Nanobody edits against the bacterial UPF0102 protein Pan44_44220

Target, Pan44_44220: MNPRGWLTRLLGDEGERIAARHLKSKGYRILARQARSRLGEIDLIARDRDVIVFVEVKSRRDQREGSPAEAVDRRKQRKLTQLALGWLKTRRLLGHPARFDVIAIRWDADGKPDIKHEQSAFDAADLGQMY

Starting nanobody: QVQLQESGGGLVQAGGSLRLSCAASGTFSVVLKMGWYRQAPGKEREFVAAISVFRRINYADSVKGRFTISRDNAKNTVYLQMNSLKPEDTAVYYCAVEVLPSLDGPWEDYWGQGTQVTVSS

A model of the two together, with the target as the first chain:
């Protein structure tokens, strides 16, 4: 077993658990975790009242200069959109109200998580030349 | 292949209303976004409004509060209710759709032929 892969998996799993707890504290219901398909994986799927929420969890542990917590890039937005459509289609929920959220988690020097939850982080259908 | 059928344009006095419709037909897995653009003579085509399969709506600032977009997913039809029309709304209105022919394939854009809206003072 690759020691680096094991540690990375543990840190990712911790971030997902923190994100799930955050969502529950806001009254969301968790519908799925690590939802896999042929096209990839969705970190969390939740329900906020009548809205299905697809959640990308971004977590960083170190304090080094580097990538800031930032918006999901356009290629990732497209992939997440396709994954979400597949999930909805399988459950006959295509056309149901939905959105994409990003939860960014960074641990401070004391090991306390700093959570930033961006609701509607991107418009899932921003394709081609349309807004 | 997707085909778009637009309707509802015409001539109307300032302050009046029109309702545009655009129906998408053909082969596709999902119609991701449906919307409207417009082009006045001598001007570039500009965004008006769009609504996604997830029911997210965007409007151009120039039409907010006066125009309302909606969609009927069963009919793959988008509607644009245009109220409080002004002479500067005069343009050819183009329906535009983004589709996924296959869930794992590329996204495709299609455009209608356009429908004329003329607002007289």
């Amino acid at each position: 077993m690759n020691p680096r892969g094991w540690l990375t998996r543990l840190l990712g799993d911790e971030g997902e658990r923190i994100a799930a707890r955050h969502l529950k504290s806001k009254g969301y219901r968790i519908l799925a975790r690590q939802a896999r398909s042929r096209l990839g994986e969705i970190d969390l799927i939740a329900r906020d009242r009548d809205v299905i929420v697809f959640v990308e969890v971004k977590s960083r542990r170190d304090q080094r200069e580097g990538s800031p917590a930032e918006a999901v890039d356009r290629r990732k937005q497209r992939k997440l959109t396709q994954l979400a459509l597949g999930w909805l289609k399988t459950r006959r929920l295509l056309g149901h109200p939905a959105r994409f959220d990003v939860i960014a988690i960074r641990w401070d020097a004391d090991g306390k998580p700093d959570i930033k939850h961006e609701q509607s982080a991107f418009d899932a259908a921003d394709l081609g030349q349309m807004y | 292949q997707v085909q778009l059928q637009e309707s509802g344009g015409g001539l109307v006095q300032a302050g009046g209303s029109l309702r545009l419709s655009c129906a998408a037909s053909g082969t596709f897995s999902v119609v991701l976004k449906m919307g409207w653009y417009r082009q006045a003579p001598g001007k570039e085509r500009e965004f008006v409004a769009a609504i996604s399969v997830f029911r997210r709506i965007n409007y151009a600032d120039s039409v907010k509060g006066r125009f309302t977009i909606s969609r009927d997913n069963a009919k793959n039809t988008v509607y644009l209710q245009m109220n409080s029309l002004k002479p500067e709304d005069t343009a050819v209105y183009y329906c535009a759709v983004e589709v996924l022919p296959s869930l794992d394939g590329p996204w495709e854009d299609y455009w209608g032929q356009g429908t004329q809206v003329t607002v007289s003072s």

The site on the target combines a helical face from Arg78 to Lys89, a strand at Ala98 to Phe100, and loops around Arg38, Gly95 and Phe122 to Tyr131. All structures and binding effects here are computed, not measured. Numbering runs sequentially along each chain, without an antibody scheme, and every edit is in the binder.

Q: Glu98 in CDR3 rests against target Met130. Compared with the starting design, does the E98V mutant bind better?

A: Yes, predicted binding improves, and this becomes the current lead. Val98 makes no lasting target contact, so the gain may come from removing a charge beside a nonpolar patch.

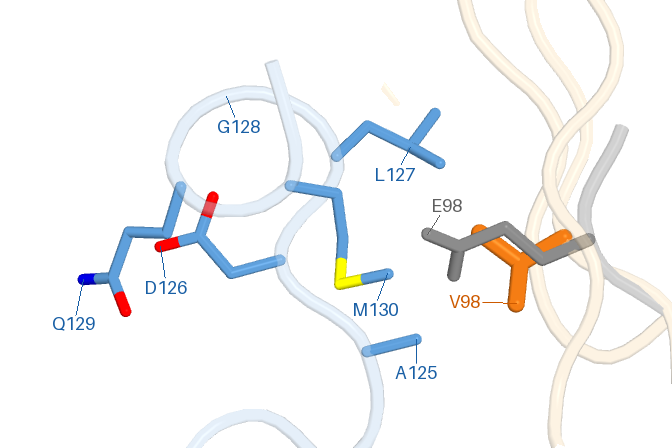
E98V near target Leu127 and Met130, with the old side chain gray, the new one orange and target residues blue. Only one of the repeated predictions is pictured each time, with dashes for its possible hydrogen bonds; some don't hold up in repeat predictions, and the text doesn't count them.

Q: Arg55 in CDR2 hydrogen-bonds to the target's Gly95 backbone and lies on Pro97. Is binding impaired by R55V?

A: No, it is predicted to be preserved, and the lead stays as it is. Val55 keeps the proline contact, suggesting that the lost hydrogen bond contributes little.

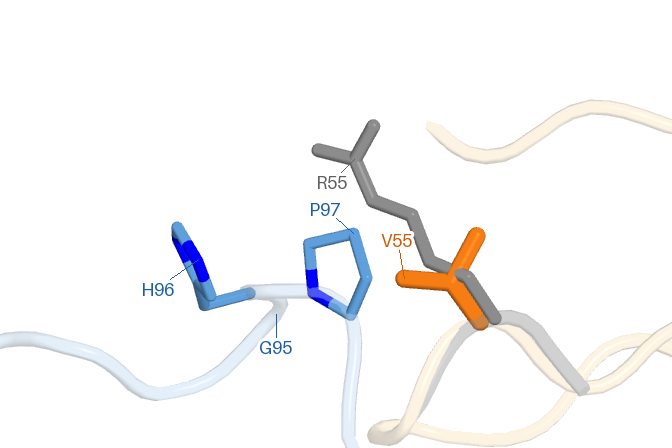
R55V beside target Gly95, His96 and Pro97.

Q: Phe54 in CDR2 nestles among target Thr81, Leu85, Leu88, Ala98, Phe100 and Ala124, and its backbone bonds to that of Ala98. Is F54L worth making?

A: Probably not; binding is predicted to fall sharply. The mutant cannot be placed reliably on the target. Leucine is also hydrophobic, so the pocket likely needs the ring's size and shape.

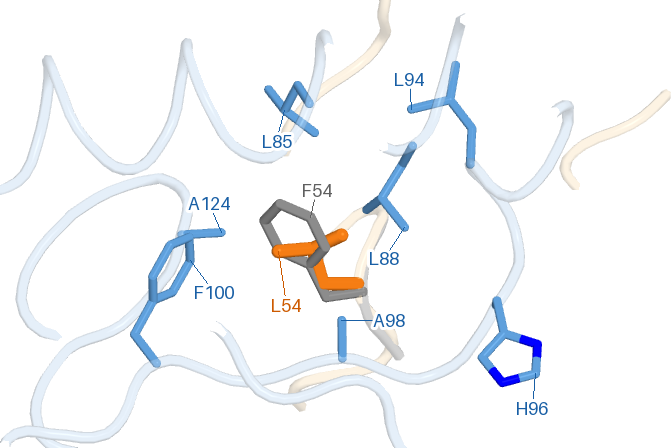
F54L among target Leu85, Leu88 and Phe100.

Q: In CDR3, the backbones of Leu103 and Gly105 bond to target Gln82, and Leu103 also meets Leu85. Does L103F+G105Y affect binding?

A: It seems to: predicted binding weakens. Both bonds survive and Phe103 reaches target Lys89, but binder Asp104 leaves target Leu39. Added bulk at either position may distort the loop.

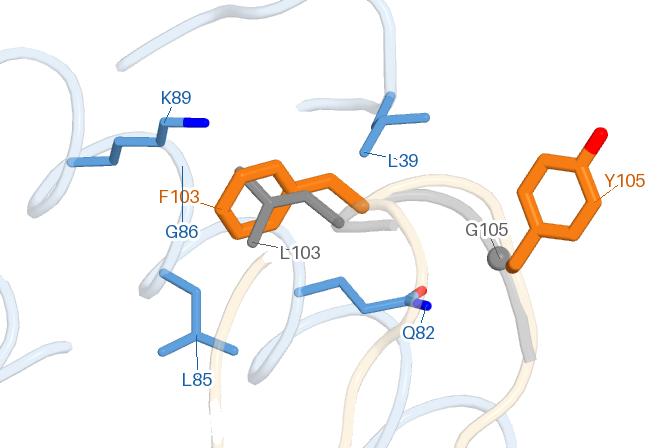
L103F+G105Y near target Leu39, Gln82 and Lys89.

Q: Met34 in CDR1 has no stable target contact, while Val53 in CDR2 grazes target Leu85, Gly95 and His96. Does M34F+V53T improve on the current lead?

A: No, predicted binding declines. Thr53 keeps the same light contacts and Phe34 just brushes target Met130, which leaves the loss unexplained.

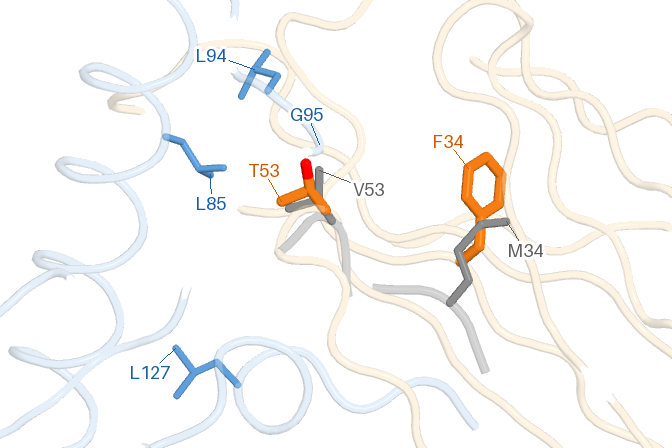
M34F+V53T with target Leu85, Gly95 and Leu127.

Q: Phe54 occupies the target's hydrophobic pocket, and Leu103 contacts target Gln82 and Leu85. Is binding impaired by F54D+L103I?

A: Yes, severely in the prediction, with no credible bound arrangement. Burying aspartate's charge is a plausible cause, although the edits are not separated.

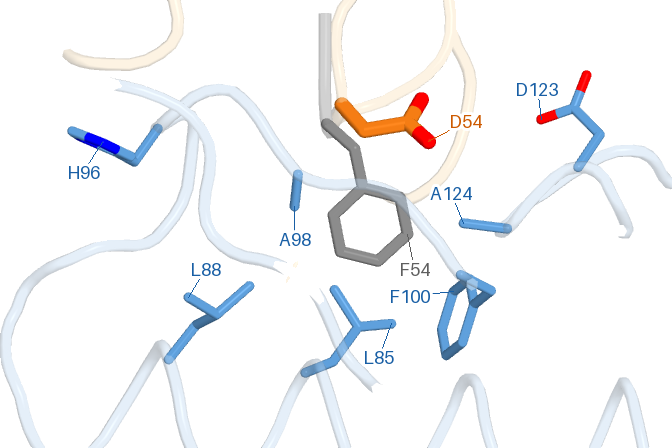
F54D amid target Leu85, Leu88 and Phe100.

Q: In CDR3, Asp104 forms a salt bridge with target Arg38 and touches Leu39, while Trp107 lies against target Arg78 and Thr81. Is D104W+W107Y worthwhile?

A: Not for binding; no change is expected, so the lead stands. Trp104 covers target Arg38, Leu39 and Gln82, and Tyr107 meets Arg78, Gln82, Ala125 and Asp126. This packing may offset lost polar links, including binder Lys33 to target Ala125 and binder Arg56 to target Asp123.

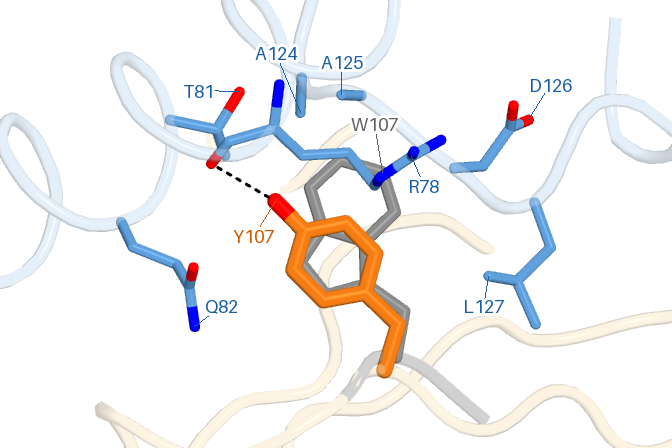
W107Y with target Arg78, Gln82, Ala125 and Asp126.

Q: Leu32 in CDR1 lightly touches target Thr81, Leu85 and Ala124. Does L32I affect binding?

A: It doesn't appear to in the prediction, and the edit is not kept. Ile32 settles against target Leu85 and other contacts form nearby, so extra contacts need not mean a gain.

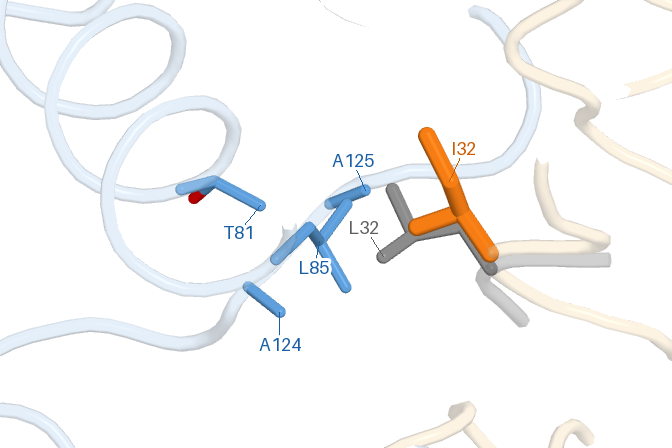
L32I near target Thr81, Leu85 and Ala124.

Q: Phe54 sits against target Leu85, Leu88 and Phe100. Does F54V bind better than the current lead?

A: No, predicted binding declines steeply, and no dependable complex emerges. Valine is probably too short to fill the pocket.

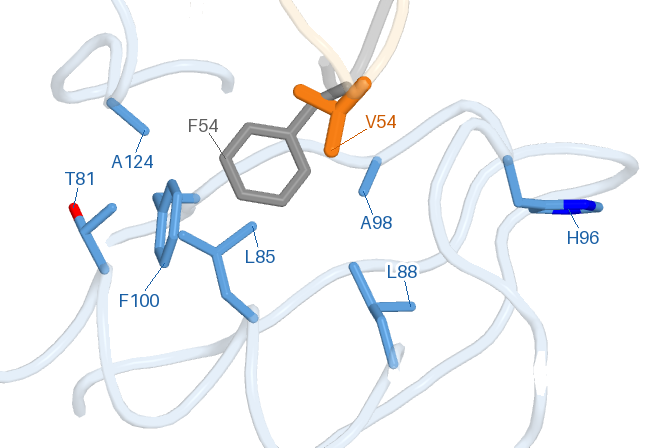
F54V among target Leu85, Leu88 and Phe100.

Q: Lys33 in CDR1 lies against target Ala125 and bonds to its backbone, while Trp107 contacts target Arg78 and Thr81. Is binding impaired by K33L+W107Y?

A: Yes, a large loss is predicted, and the binder's position becomes uncertain. Tyr107 is tolerated alongside D104W, which casts suspicion on K33L without isolating it.

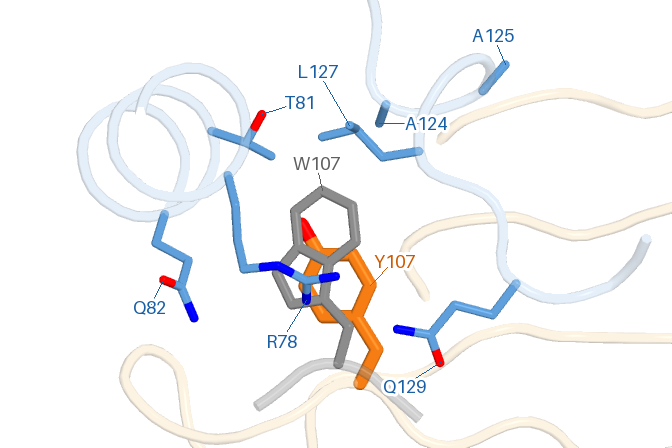
W107Y beside target Arg78, Thr81 and Ala125.

Q: Leu32 skims target Thr81, Leu85 and Ala124, and Trp107 leans on target Arg78 and Thr81. Is L32V+W107F worth making?

A: Probably, yes. A gain is predicted, and both edits join the lead. Val32 touches only lightly, while Phe107 adds target Gln82 and Ala125. Binder Lys33 gains a bond to the target's Ala124 backbone, and binder Ser52 bonds to target Asp123 as Arg56 loses its salt bridge there. The smaller pair may let the surfaces fit together better.

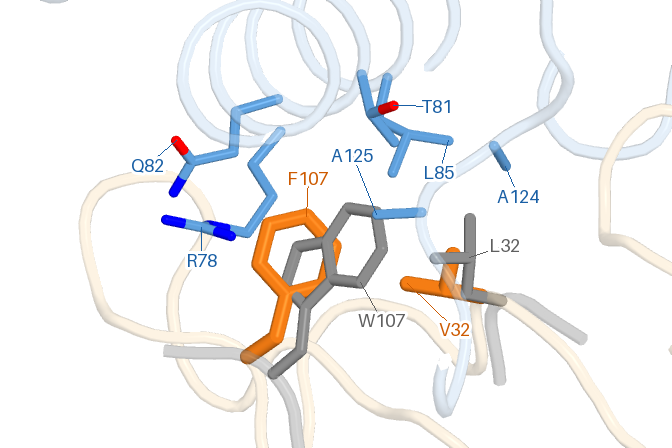
L32V+W107F with target Arg78, Gln82, Leu85 and Ala125.

Q: Ser29 in CDR1 just reaches target Lys89. Does S29D affect binding?

A: Apparently not; predicted binding is level and serine stays. Asp29 forms a salt bridge with that lysine, perhaps only repaying the cost of displacing water from the charges.

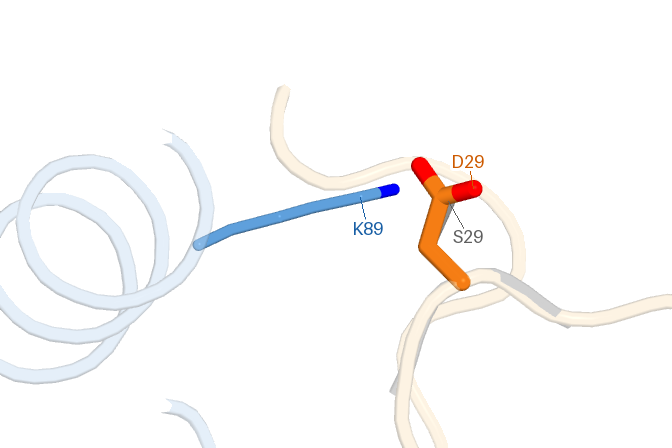
S29D beside target Lys89.

Q: Asp109 in CDR3 has no persistent target contact. Does D109V improve on the current lead?

A: No, predicted binding is on a par, and the lead is unchanged. Val109 grazes target Leu127 and Met130, probably too lightly to matter.

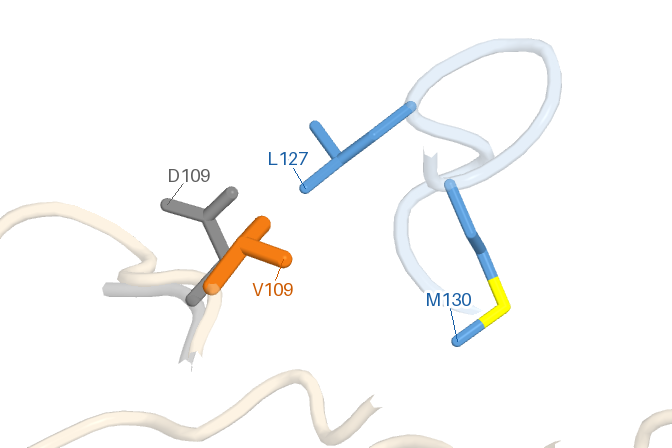
D109V near target Leu127 and Met130.

Q: Phe54 fills the pocket by target Leu88 and Phe100, and the binder's Leu100 in CDR3 rests on target Gln82. Is binding impaired by F54L+L100F?

A: Yes, predicted binding drops heavily, with no trustworthy placement. F54L alone has a similar effect on an earlier lead, so this says little about L100F.

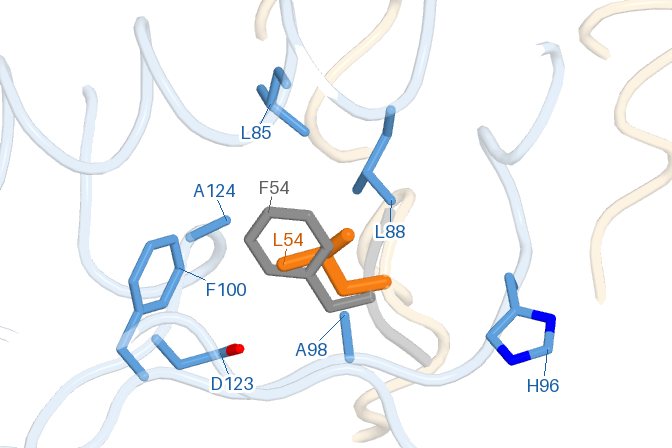
F54L amid target Leu85, Leu88 and Phe100.

Q: Phe54 holds the same pocket, while Phe107 contacts target Arg78, Thr81, Gln82 and Ala125. Is F54K+F107W worthwhile?

A: Probably not; binding is predicted to fall greatly, and no clear binding mode remains. Earlier leads accommodate Trp107, so lysine's charge in a nonpolar pocket is the likelier cause.

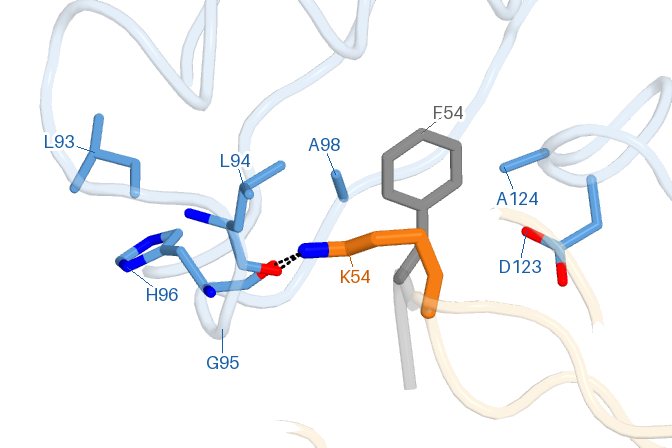
F54K near target Leu94, His96 and Ala98.

Q: Val97 in CDR3 brushes target Leu127, and Phe107 spans the target's helix and Ala125. Does V97I+F107I affect binding?

A: It seems to: modelled binding weakens. Ile97 still only brushes Leu127, and Ile107 bonds through its backbone to target Arg78 but loses Ala125. Binder Phe54 and Leu103 lose their backbone bonds to the target, suggesting that the binder shifts.

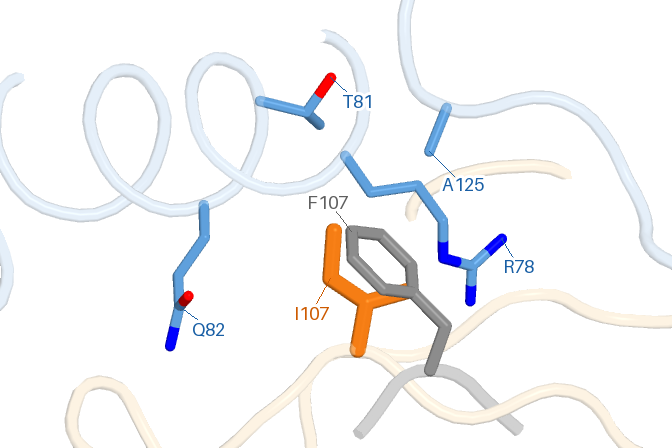
F107I with target Arg78, Thr81, Gln82 and Ala125.

Q: Arg56 in CDR2 bonds to target Ser120 and lies against Asp123, while binder Asp109 lacks a steady partner. Does R56Q+D109V bind better than the current lead?

A: Yes, predicted binding improves, and both edits are kept. Gln56 bonds to the target's Ala124 backbone and Val109 presses on Met130. Binder Asn58 replaces Ser52 in bonding to target Asp123, and framework Tyr37 bonds to the target's Met130 backbone. Since D109V alone is neutral, the gain likely needs Gln56, by itself or with Val109.

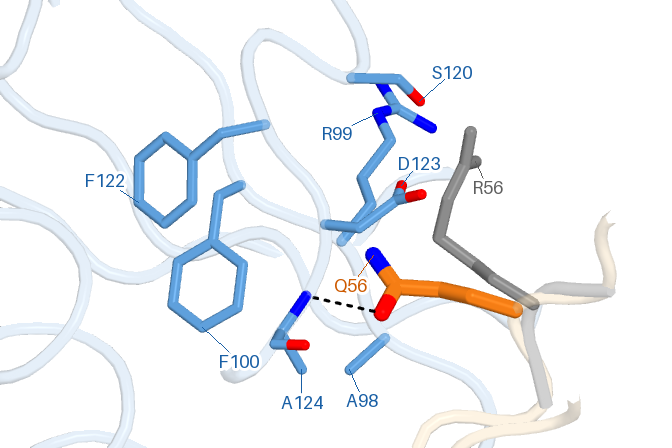
R56Q near target Ser120, Asp123 and Ala124.

Q: Leu103 contacts target Leu85 and bonds through its backbone to Gln82, while Phe107 meets target Arg78, Thr81, Gln82 and Ala125. Is binding impaired by L103P+F107Y?

A: Yes, it is predicted to suffer. Tyr107 adds hydrogen bonds but leaves target Thr81, and Pro103 only grazes target Leu39 and Gln82. Proline restricts the backbone and lacks an amide hydrogen, which may explain its lost bond, though either edit could contribute to the decline.

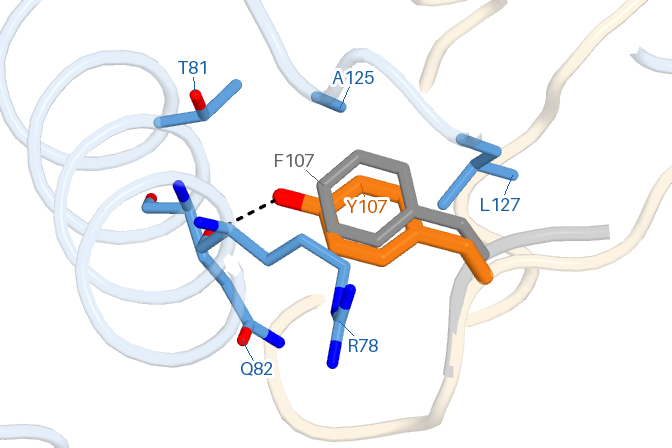
F107Y beside target Arg78, Gln82 and Ala125.

The best design overall carries L32V+R56Q+E98V+W107F+D109V and is predicted to bind far better than the start, with a confidently modelled interface.

Final nanobody: QVQLQESGGGLVQAGGSLRLSCAASGTFSVVVKMGWYRQAPGKEREFVAAISVFRQINYADSVKGRFTISRDNAKNTVYLQMNSLKPEDTAVYYCAVVVLPSLDGPFEVYWGQGTQVTVSS

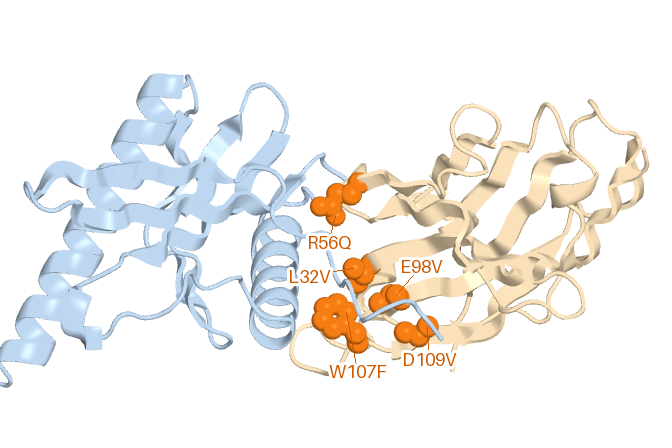
The final complex, with the target pale blue, the binder pale orange and side chains that differ from the start as orange spheres.

Above all, the predictions favor phenylalanine at binder position 54, in the pocket lined by target Leu85, Leu88 and Phe100. Every mutant with an aliphatic or charged replacement fares much worse. Along the target helix they favor Phe107 paired with Val32, while retaining Leu103 and Gly105, whose backbones bond to target Gln82. The target's Ala124 backbone suits the hydrogen-bond donors Lys33 and Gln56, and its Leu127 and Met130 patch suits small nonpolar residues such as Val98 and, alongside Gln56, Val109.

The predictions argue against glutamate at binder position 98 and, less certainly because the edits come in pairs, against leucine at 33, isoleucine at 107, proline at 103, or aromatic bulk at 103 and 105. An added salt bridge to target Lys89 offers no expected gain.